User: The site on this target, UniProt Q0ATU2, mixes lysines and arginines with acidic and nonpolar residues. How can an antibody accommodate such varied chemistry?

Target: MLDKKARIRTSREYRNVFEKGKRLSGRFLIIYYVENALDNNRFGFITNKKIGMAVIRNRIKRQLRAIVREYQGQVKNKHDIVLVARAGIGKSSFEGMEKDYIAIMKKAGLFARNANKID

Starting antibody Fv: VH: EVQLVESGGGLVQPGGSLRLSCAASGFTVSDNYMNWVRQAPGKGLEWVSIIYRRGSTDYASWAKGRFTISRDNSKNTLYLQMNSLRAEDTAVYYCAREYGSWEYYFDLWGQGTLVTVSS VL: AYDMTQSPSTLSASVGDRVTITCQASQSIDSYLAWYQQKPGKAPKLLIHKASSLESGVPSRFKGSGSGTEFTLTISSLQPDDFATYYCQQYDSYSGEAYTFGGGTKVEIK

This is the structural model for those sequences.
């Protein structure tokens, strides 16, 4: 699980990322990201009803949190990052979501240069 | 030397089944994202399916439910089981290796095996 | 489907000619485009990734350029070994269809 400090919690925090941040789309994900004034990163997760029923949306959120937790040590600090699940994400395998996350984060320049888990 | 060699193609009637094989040498199949890509006679290239490092699979929408990608790590071999074959499935089938973990292009291809679906 | 349009579909040229092949994306794909060479009865071979980065062992007469929606593959001095069909492929993950190929350009001897 992500630590409490690593979560975007309030509507104002989410709105700041959407209004001030950069946006990149992948196969299954959209990320919005902006520098923050903290010493750490914060992550937010959005699944809307177009994705499916609550059980499906909750599964996808758990999968995305697990992916983010796996790679969080390799993310450049001082960023607020919101992951928005696209409508087709329910058809993706877990590793398909993971590959998409890695691809987007590399494209955004958000991984540290010497991150060992990223080939 | 690094190579991929496909086999198992042939003539099959509509509604029939075939299993294609792709033997890899010079690298380990399970360390890579492996794909099937097909090419109908006189036509372009079309992605079919992927198997990820940990064994998750994804498919083109038209292939899902009829085609199954798998591998045997002890034989370093990739498979494509094709069921309920149709005339439009007539193509040369290639196995291909993706570059790295976050890219979507193919740095190694096999020579292909021809599948002909005809009465 | 995410459209990739190649032109021309067929091109006749002589050894020594400068050959230019165009690939157009229906939406911006930044620089996430690969080029492949395929000879009759053979597998595709990766030539270029990221629009302009030559693969190891690919002759320097091959040059990729472009970004956004318009990309070119140029062969500065055509050699006998270069008569083949060339495919572009977009791999920009934001499109949702990362494995979309162009229709191909056949380069034939004049």
């Amino acid at each position: 699980m992500l630590d409490k400090k690593a979560r975007i919690r309030t509507s104002r925090e989410y709105r700041n990322v959407f209004e001030k941040g950069k946006r990149l789309s992948g196969r299954f994900l959209i990320i919005y990201y902006v520098e923050n004034a903290l010493d750490n990163n914060r992550f937010g997760f959005i699944t809307n009803k177009k994705i499916g029923m609550a059980v499906i949306r909750n599964r996808i959120k758990r999968q995305l949190r697990a992916i983010v937790r796996e790679y969080q040590g390799q993310v450049k600090n001082k960023h607020d990052i919101v992951l928005v699940a696209r409508a087709g994400i329910g058809k993706s395998s877990f590793e398909g979501m993971e590959k998409d996350y890695i691809a987007i984060m590399k494209k955004a320049g958000l991984f540290a240069r010497n991150a060992n888990k990223i080939d | 030397e690094v190579q991929l060699v496909e086999s198992g193609g042939g003539l099959v009637q509509p509604g029939g089944s075939l299993r294609l094989s792709c033997a890899a040498s010079g690298f380990t199949v399970s360390d890579n994202y492996m794909n099937w890509v097909r090419q109908a006679p006189g036509k372009g290239l079309e992605w079919v399916s992927i198997i990820y490092r940990r064994g998750s699979t994804d498919y083109a929408s038209w292939a899902k439910g009829r085609f199954t990608i798998s591998r045997d790590n002890s034989k370093n071999t990739l498979y494509l089981q094709m069921n309920s074959l149709r005339a439009e499935d007539t193509a040369v089938y290639y196995c291909a290796r993706e570059y790295g973990s976050w890219e979507y292009y193919f740095d190694l291809w096999g020579q292909g095996t021809l599948v002909t679906v005809s009465s | 489907a995410y459209d990739m349009t190649q032109s021309p579909s067929t091109l006749s040229a002589s050894v020594g000619d400068r050959v230019t092949i165009t690939c157009q994306a229906s939406q911006s794909i930044d620089s996430y485009l690969a080029w492949y060479q395929q000879k009759p009865g053979k597998a595709p071979k990766l030539l270029i990734h990221k629009a302009s980065s030559l693969e190891s062992g690919v002759p320097s007469r091959f040059k990729g350029s472009g970004s956004g929606t318009e990309f070119t593959l140029t062969i500065s001095s055509l050699q006998p070994d270069d008569f083949a069909t060339y495919y572009c492929q977009q791999y920009d993950s934001y499109s949702g269809e990362a494995y979309t190929f162009g229709g191909g350009t056949k380069v034939e001897i004049k």

Reply: Charged groups need partners or water, while nonpolar surfaces favor burial. The structures and outcomes here all come from computation, with no experiment behind them. Numbering is sequential along each chain, and each trial is compared with the parent sequence, the best design so far.

User: The first trial takes heavy-chain tyrosine 99 to glycine and light-chain tyrosine 32 to tryptophan. What happens?

Reply: Heavy-chain Tyr99 has no consistent target contact; light-chain Tyr32 rests against target Lys107. The pair scores below the parent sequence and is dropped. The tryptophan still meets that lysine, but heavy-chain Glu103 loses its backbone hydrogen bond to target Lys99. Glycine may loosen the loop, though neither replacement is isolated.

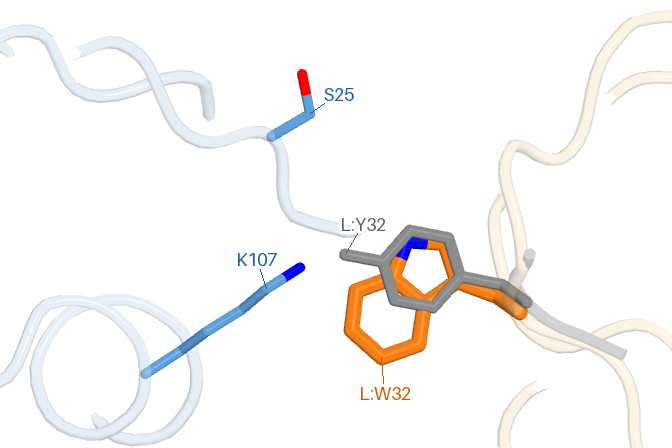
Light-chain tyrosine 32 (gray) to tryptophan (orange), with target Ser25 and Lys107 (blue). Each close-up shows one of several predicted models, with close polar atoms joined by dashes; a bond that most other predictions lack is treated as absent in the text.

User: What about heavy-chain tyrosine 33 to aspartate, heavy-chain leucine 108 to tyrosine and light-chain tyrosine 32 to tryptophan?

Reply: Heavy-chain Tyr33 lies against target Lys99 and light-chain Tyr32 against target Lys107; the leucine has no target partner. This ranks far worse and is discarded. No reliable binding arrangement emerges, so lost aromatic packing at target Lys99 is only a suspected cause.

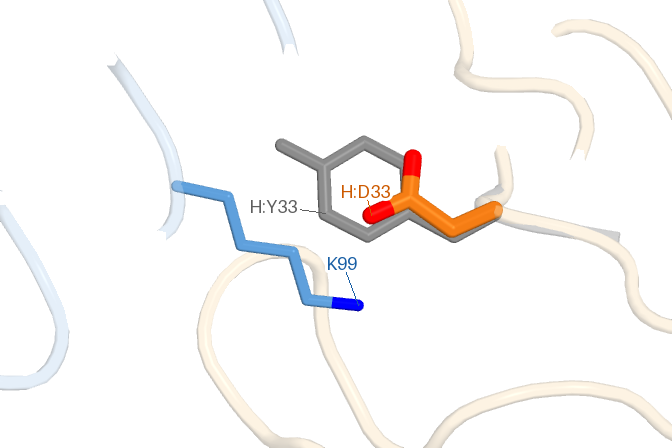
Heavy-chain tyrosine 33 to aspartate, with target Lys99.

User: And light-chain tyrosine 32 to glutamate alone?

Reply: Removing the ring beside target Lys107 is computed to be unfavorable, so the parent sequence stays. Glutamate only grazes the lysine, and heavy-chain contacts rearrange. An opposite charge that forms no salt bridge apparently cannot make up for the packing.

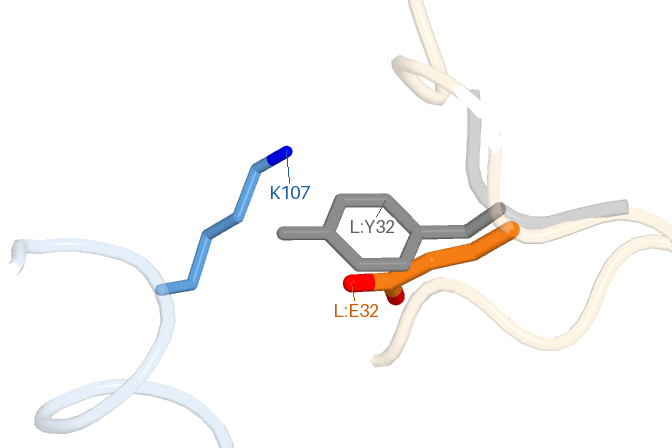
Light-chain tyrosine 32 to glutamate, with target Lys107.

User: How do heavy-chain serine 101 to glutamate, heavy-chain leucine 108 to tyrosine and light-chain tyrosine 91 to tryptophan fare?

Reply: The serine brushes target Lys99, Ile102 and Asp119; the others make no lasting contact. The trial scores slightly below the parent sequence and is set aside. The tryptophan meets target Gly26 and Arg27, while the glutamate pairs with target Lys106 but approaches target Asp119. That repulsion, or a lost salt bridge between light-chain Asp92 and target Lys107, may outweigh the gains.

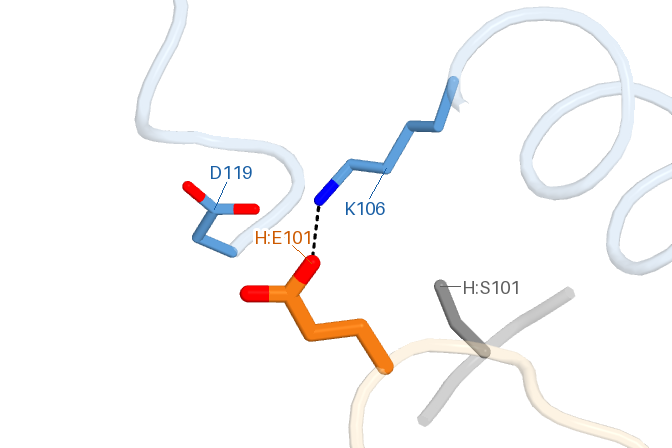
Heavy-chain serine 101 to glutamate, with target Lys106 and Asp119.

User: What of heavy-chain aspartate 58 to glutamate, light-chain tyrosine 32 to tryptophan and light-chain lysine 50 to aspartate?

Reply: The original aspartate hydrogen-bonds to target Ser93, the tyrosine adjoins target Lys107, and the lysine has no regular target partner. The result is a far better predicted binder and becomes the parent sequence.

The antibody shifts, and salt bridges join heavy-chain Glu58 to target Arg27 and light-chain Asp50 to target Lys107. Light-chain Trp32 covers target Ala103, Ile104 and Lys107 and hydrogen-bonds to the backbone of target Ser25. Charge matching and burial probably cooperate; the same tryptophan appears in two losing trials, so it cannot take the credit alone.

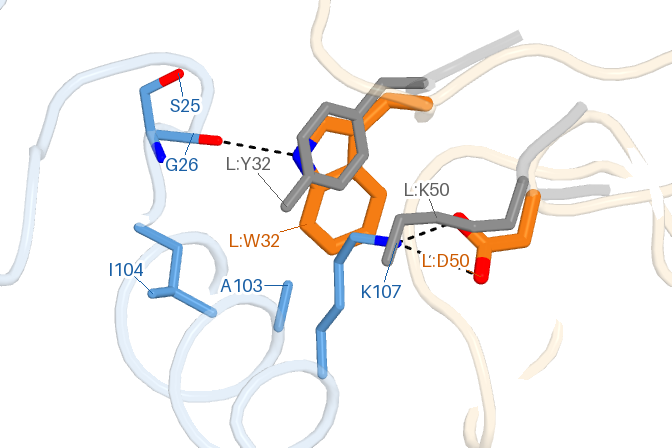
Light-chain tyrosine 32 to tryptophan and lysine 50 to aspartate, with target Ser25, Ala103, Ile104 and Lys107.

User: Suppose heavy-chain serine 101 to glutamate accompanies light-chain tyrosine 91 to tryptophan and light-chain serine 93 to aspartate?

Reply: Heavy-chain Ser101 bonds through its backbone to target Lys106. Light-chain Tyr91 contacts target Gly26 and Arg27, and light-chain Ser93 touches that arginine too. The variant scores about level, and nothing is kept. The tryptophan retains the packing and the aspartate pairs with target Arg86, but the glutamate hardly reaches target Lys106. Lost light-chain hydrogen bonds may cancel any benefit.

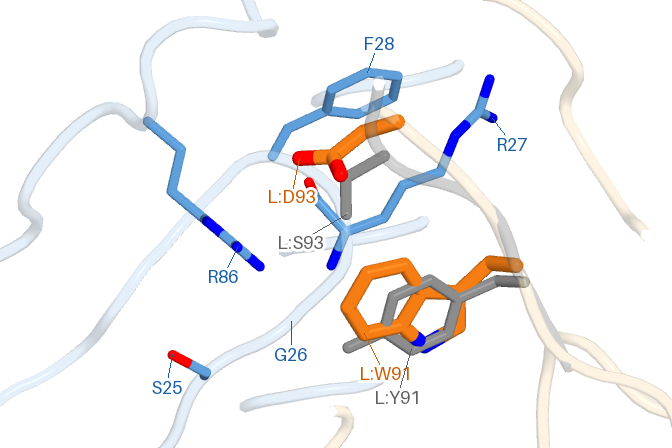
Light-chain serine 93 to aspartate and tyrosine 91 to tryptophan, with target Gly26, Arg27, Phe28 and Arg86.

User: And heavy-chain glutamate 103 to tryptophan with light-chain tyrosine 91 to tryptophan?

Reply: The glutamate touches target Lys99 and Ala103 and forms a salt bridge with target Lys106. The tyrosine lies against target Gly26 and Arg27, hydrogen-bonding to the glycine's backbone. By the model, this design is more likely to bind, and both replacements carry forward. Heavy-chain Trp103 sits against target Lys99 and Ile102, and light-chain Trp91 against target Gly26 and Arg27. Added nonpolar burial plausibly repays the lost polar contacts, though each replacement's share is unknown.

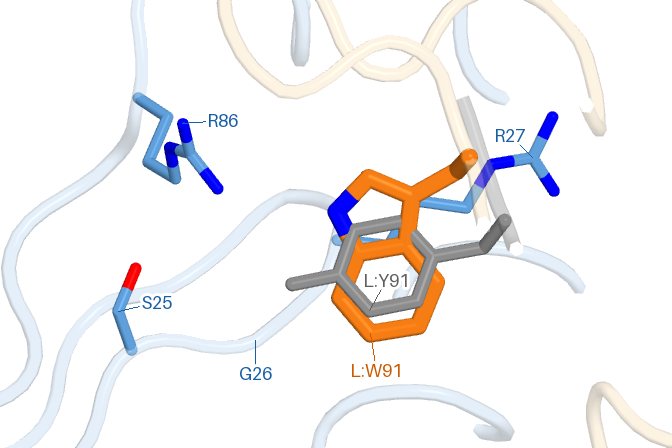
Light-chain tyrosine 91 to tryptophan, with target Ser25, Gly26, Arg27 and Arg86.

User: What follows from heavy-chain serine 61 to aspartate, heavy-chain leucine 108 to tyrosine and light-chain serine 93 to glutamate?

Reply: Only light-chain Ser93 consistently engages the target, through a backbone hydrogen bond to target Arg86. The design ranks about the same and is not adopted. The glutamate forms a salt bridge with that arginine and hydrogen-bonds to the backbone of target Ala87 and Gly88. These added contacts do not explain the tie.

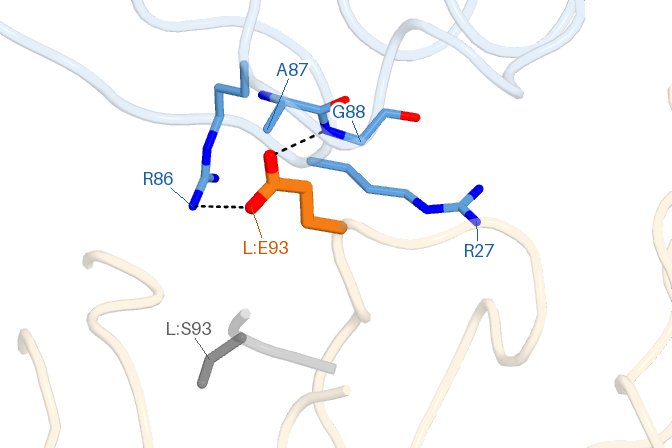
Light-chain serine 93 to glutamate, with target Arg86, Ala87 and Gly88.

User: How about heavy-chain tryptophan 102 to aspartate, heavy-chain leucine 108 to tyrosine and light-chain serine 93 to glutamate?

Reply: Neither heavy-chain residue holds a target contact now, while the serine bonds to target Arg86. The ranking hardly moves, so the parent sequence stands. The glutamate again engages target Arg86, Ala87 and Gly88, and the other two stay unengaged. Salt bridges gained and lost elsewhere may balance out.

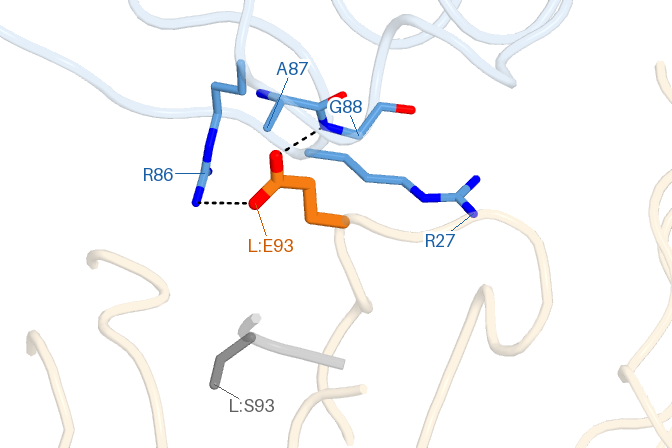
Light-chain serine 93 to glutamate, with target Arg27, Arg86, Ala87 and Gly88.

User: What if heavy-chain serine 61 to aspartate, serine 101 to glutamate and tryptophan 102 to threonine join light-chain serine 93 to aspartate?

Reply: Heavy-chain Ser101 skims target Lys106 and Asn116, light-chain Ser93 bonds to target Arg86, and the others lack steady partners. The set is computed to be roughly neutral and is left behind. Light-chain Asp93 pairs with target Arg86, but the heavy-chain replacements find no firm contact. Heavy-chain Arg53 loses its salt bridge to target Asp119, perhaps offsetting the gain.

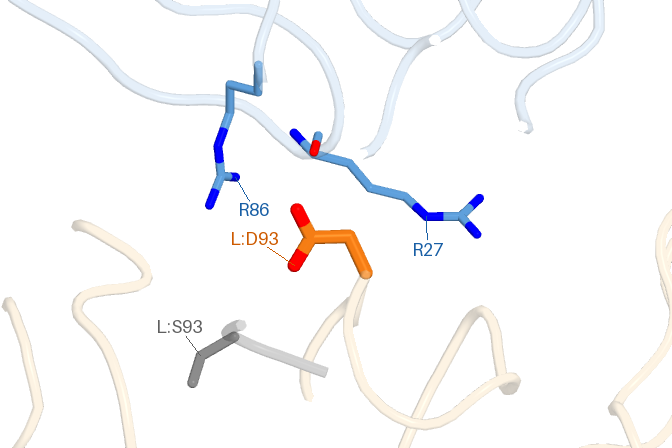
Light-chain serine 93 to aspartate, with target Arg27 and Arg86.

User: What does light-chain alanine 98 to proline do?

Reply: The alanine only just reaches target Arg27. Proline gives a poorer predicted binder and is rejected. It contacts the arginine more fully, but the antibody shifts and heavy-chain Trp103 leaves target Lys99 and Ile102. The rigid residue may gain a local contact at the expense of packing elsewhere.

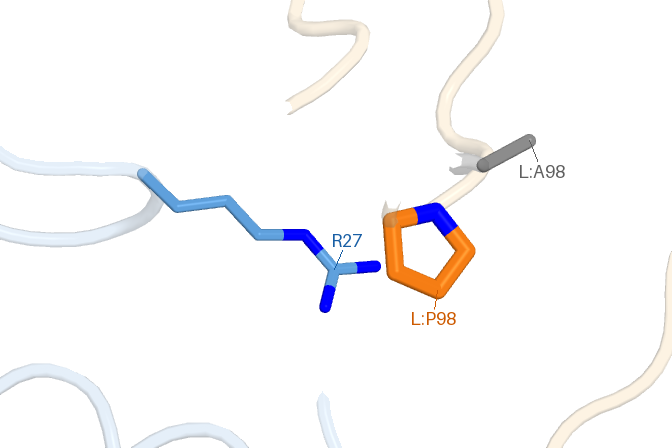
Light-chain alanine 98 to proline, with target Arg27.

User: And heavy-chain tryptophan 102 to threonine with light-chain serine 93 to glutamate?

Reply: The tryptophan has no persistent contact; the serine has its backbone bond to target Arg86. This scores about even with the parent sequence, which is retained. The glutamate engages target Arg86, Ala87 and Gly88, but light-chain Trp32 loses target Ile104 and heavy-chain Arg53 loses its salt bridge, possibly erasing the advantage.

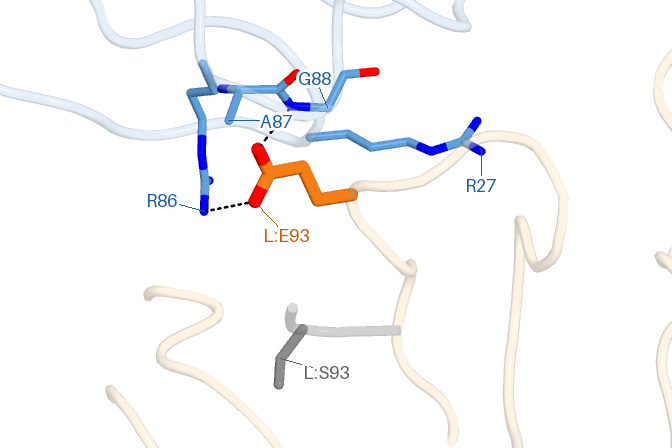
Light-chain serine 93 to glutamate, with target Arg86, Ala87 and Gly88.

User: How does heavy-chain leucine 108 to tyrosine fare with light-chain serine 93 to glutamate?

Reply: Again only the serine has a regular partner, target Arg86. The pair ranks slightly better and becomes the parent sequence. The glutamate repeats its salt bridge and hydrogen bonds, and light-chain Tyr2 also bonds to target Arg86, while heavy-chain Tyr108 stays unengaged. This network may help, but only modestly, since the same pair ties when a third replacement accompanies it.

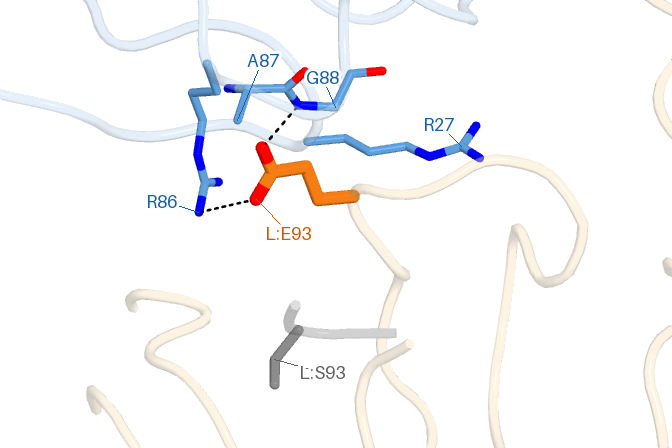
Light-chain serine 93 to glutamate, with target Arg27, Arg86, Ala87 and Gly88.

User: What about light-chain serine 31 to tyrosine and light-chain glutamate 93 to tyrosine?

Reply: The serine hydrogen-bonds to target Lys107, and the glutamate holds target Arg86, Ala87 and Gly88. This variant is far less likely to bind, by the model, and is discarded. Its placement is too uncertain to assign contacts. Bulky rings may crowd these polar sites, but either replacement could be responsible.

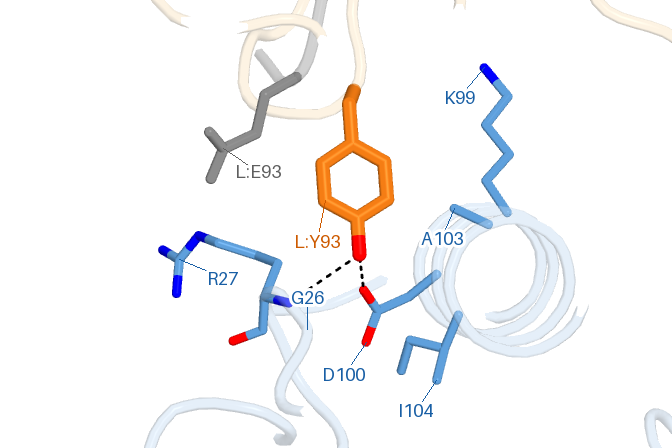
Light-chain glutamate 93 to tyrosine, with target Gly26, Arg27, Lys99, Asp100, Ala103 and Ile104.

User: Which design is best overall?

Reply: The latest parent sequence scores far above the start and has a confidently predicted interface. It carries heavy-chain Glu58, Trp103 and Tyr108, and light-chain Trp32, Asp50, Trp91 and Glu93.

Final design: VH: EVQLVESGGGLVQPGGSLRLSCAASGFTVSDNYMNWVRQAPGKGLEWVSIIYRRGSTEYASWAKGRFTISRDNSKNTLYLQMNSLRAEDTAVYYCAREYGSWWYYFDYWGQGTLVTVSS VL: AYDMTQSPSTLSASVGDRVTITCQASQSIDSWLAWYQQKPGKAPKLLIHDASSLESGVPSRFKGSGSGTEFTLTISSLQPDDFATYYCQQWDEYSGEAYTFGGGTKVEIK

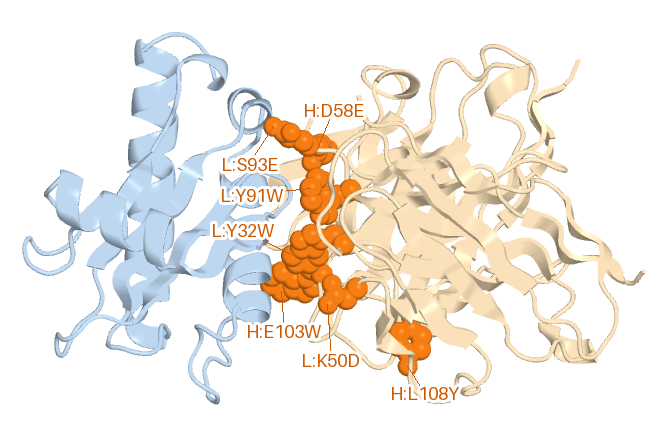
The final complex, with the target pale blue, the binder pale orange and side chains that differ from the start as orange spheres.

User: What does this target want from a binder?

Reply: The predictions favor aromatic packing combined with well-placed charges. Heavy-chain Tyr33, Tyr52, Trp103 and Tyr104 gather around target Lys99. Light-chain Trp32 covers target Ala103, Ile104 and Lys107, and light-chain Trp91 meets target Gly26 and Arg27.

Acidic side chains suit the basic residues: heavy-chain Glu58 and Glu98 pair with target Arg27 and Lys99, and light-chain Asp50 and Glu93 with target Lys107 and Arg86. Conversely, heavy-chain Arg54 meets target Glu70 and Glu98, while its loop hydrogen-bonds to target Glu95.

The predictions disfavor glutamate at light-chain position 32 and proline at light-chain position 98. From combined replacements, they also caution against aspartate at heavy-chain position 33, glycine at heavy-chain position 99 and tyrosines at light-chain positions 31 and 93. Extra acidic residues without a target partner bring no evident predicted benefit.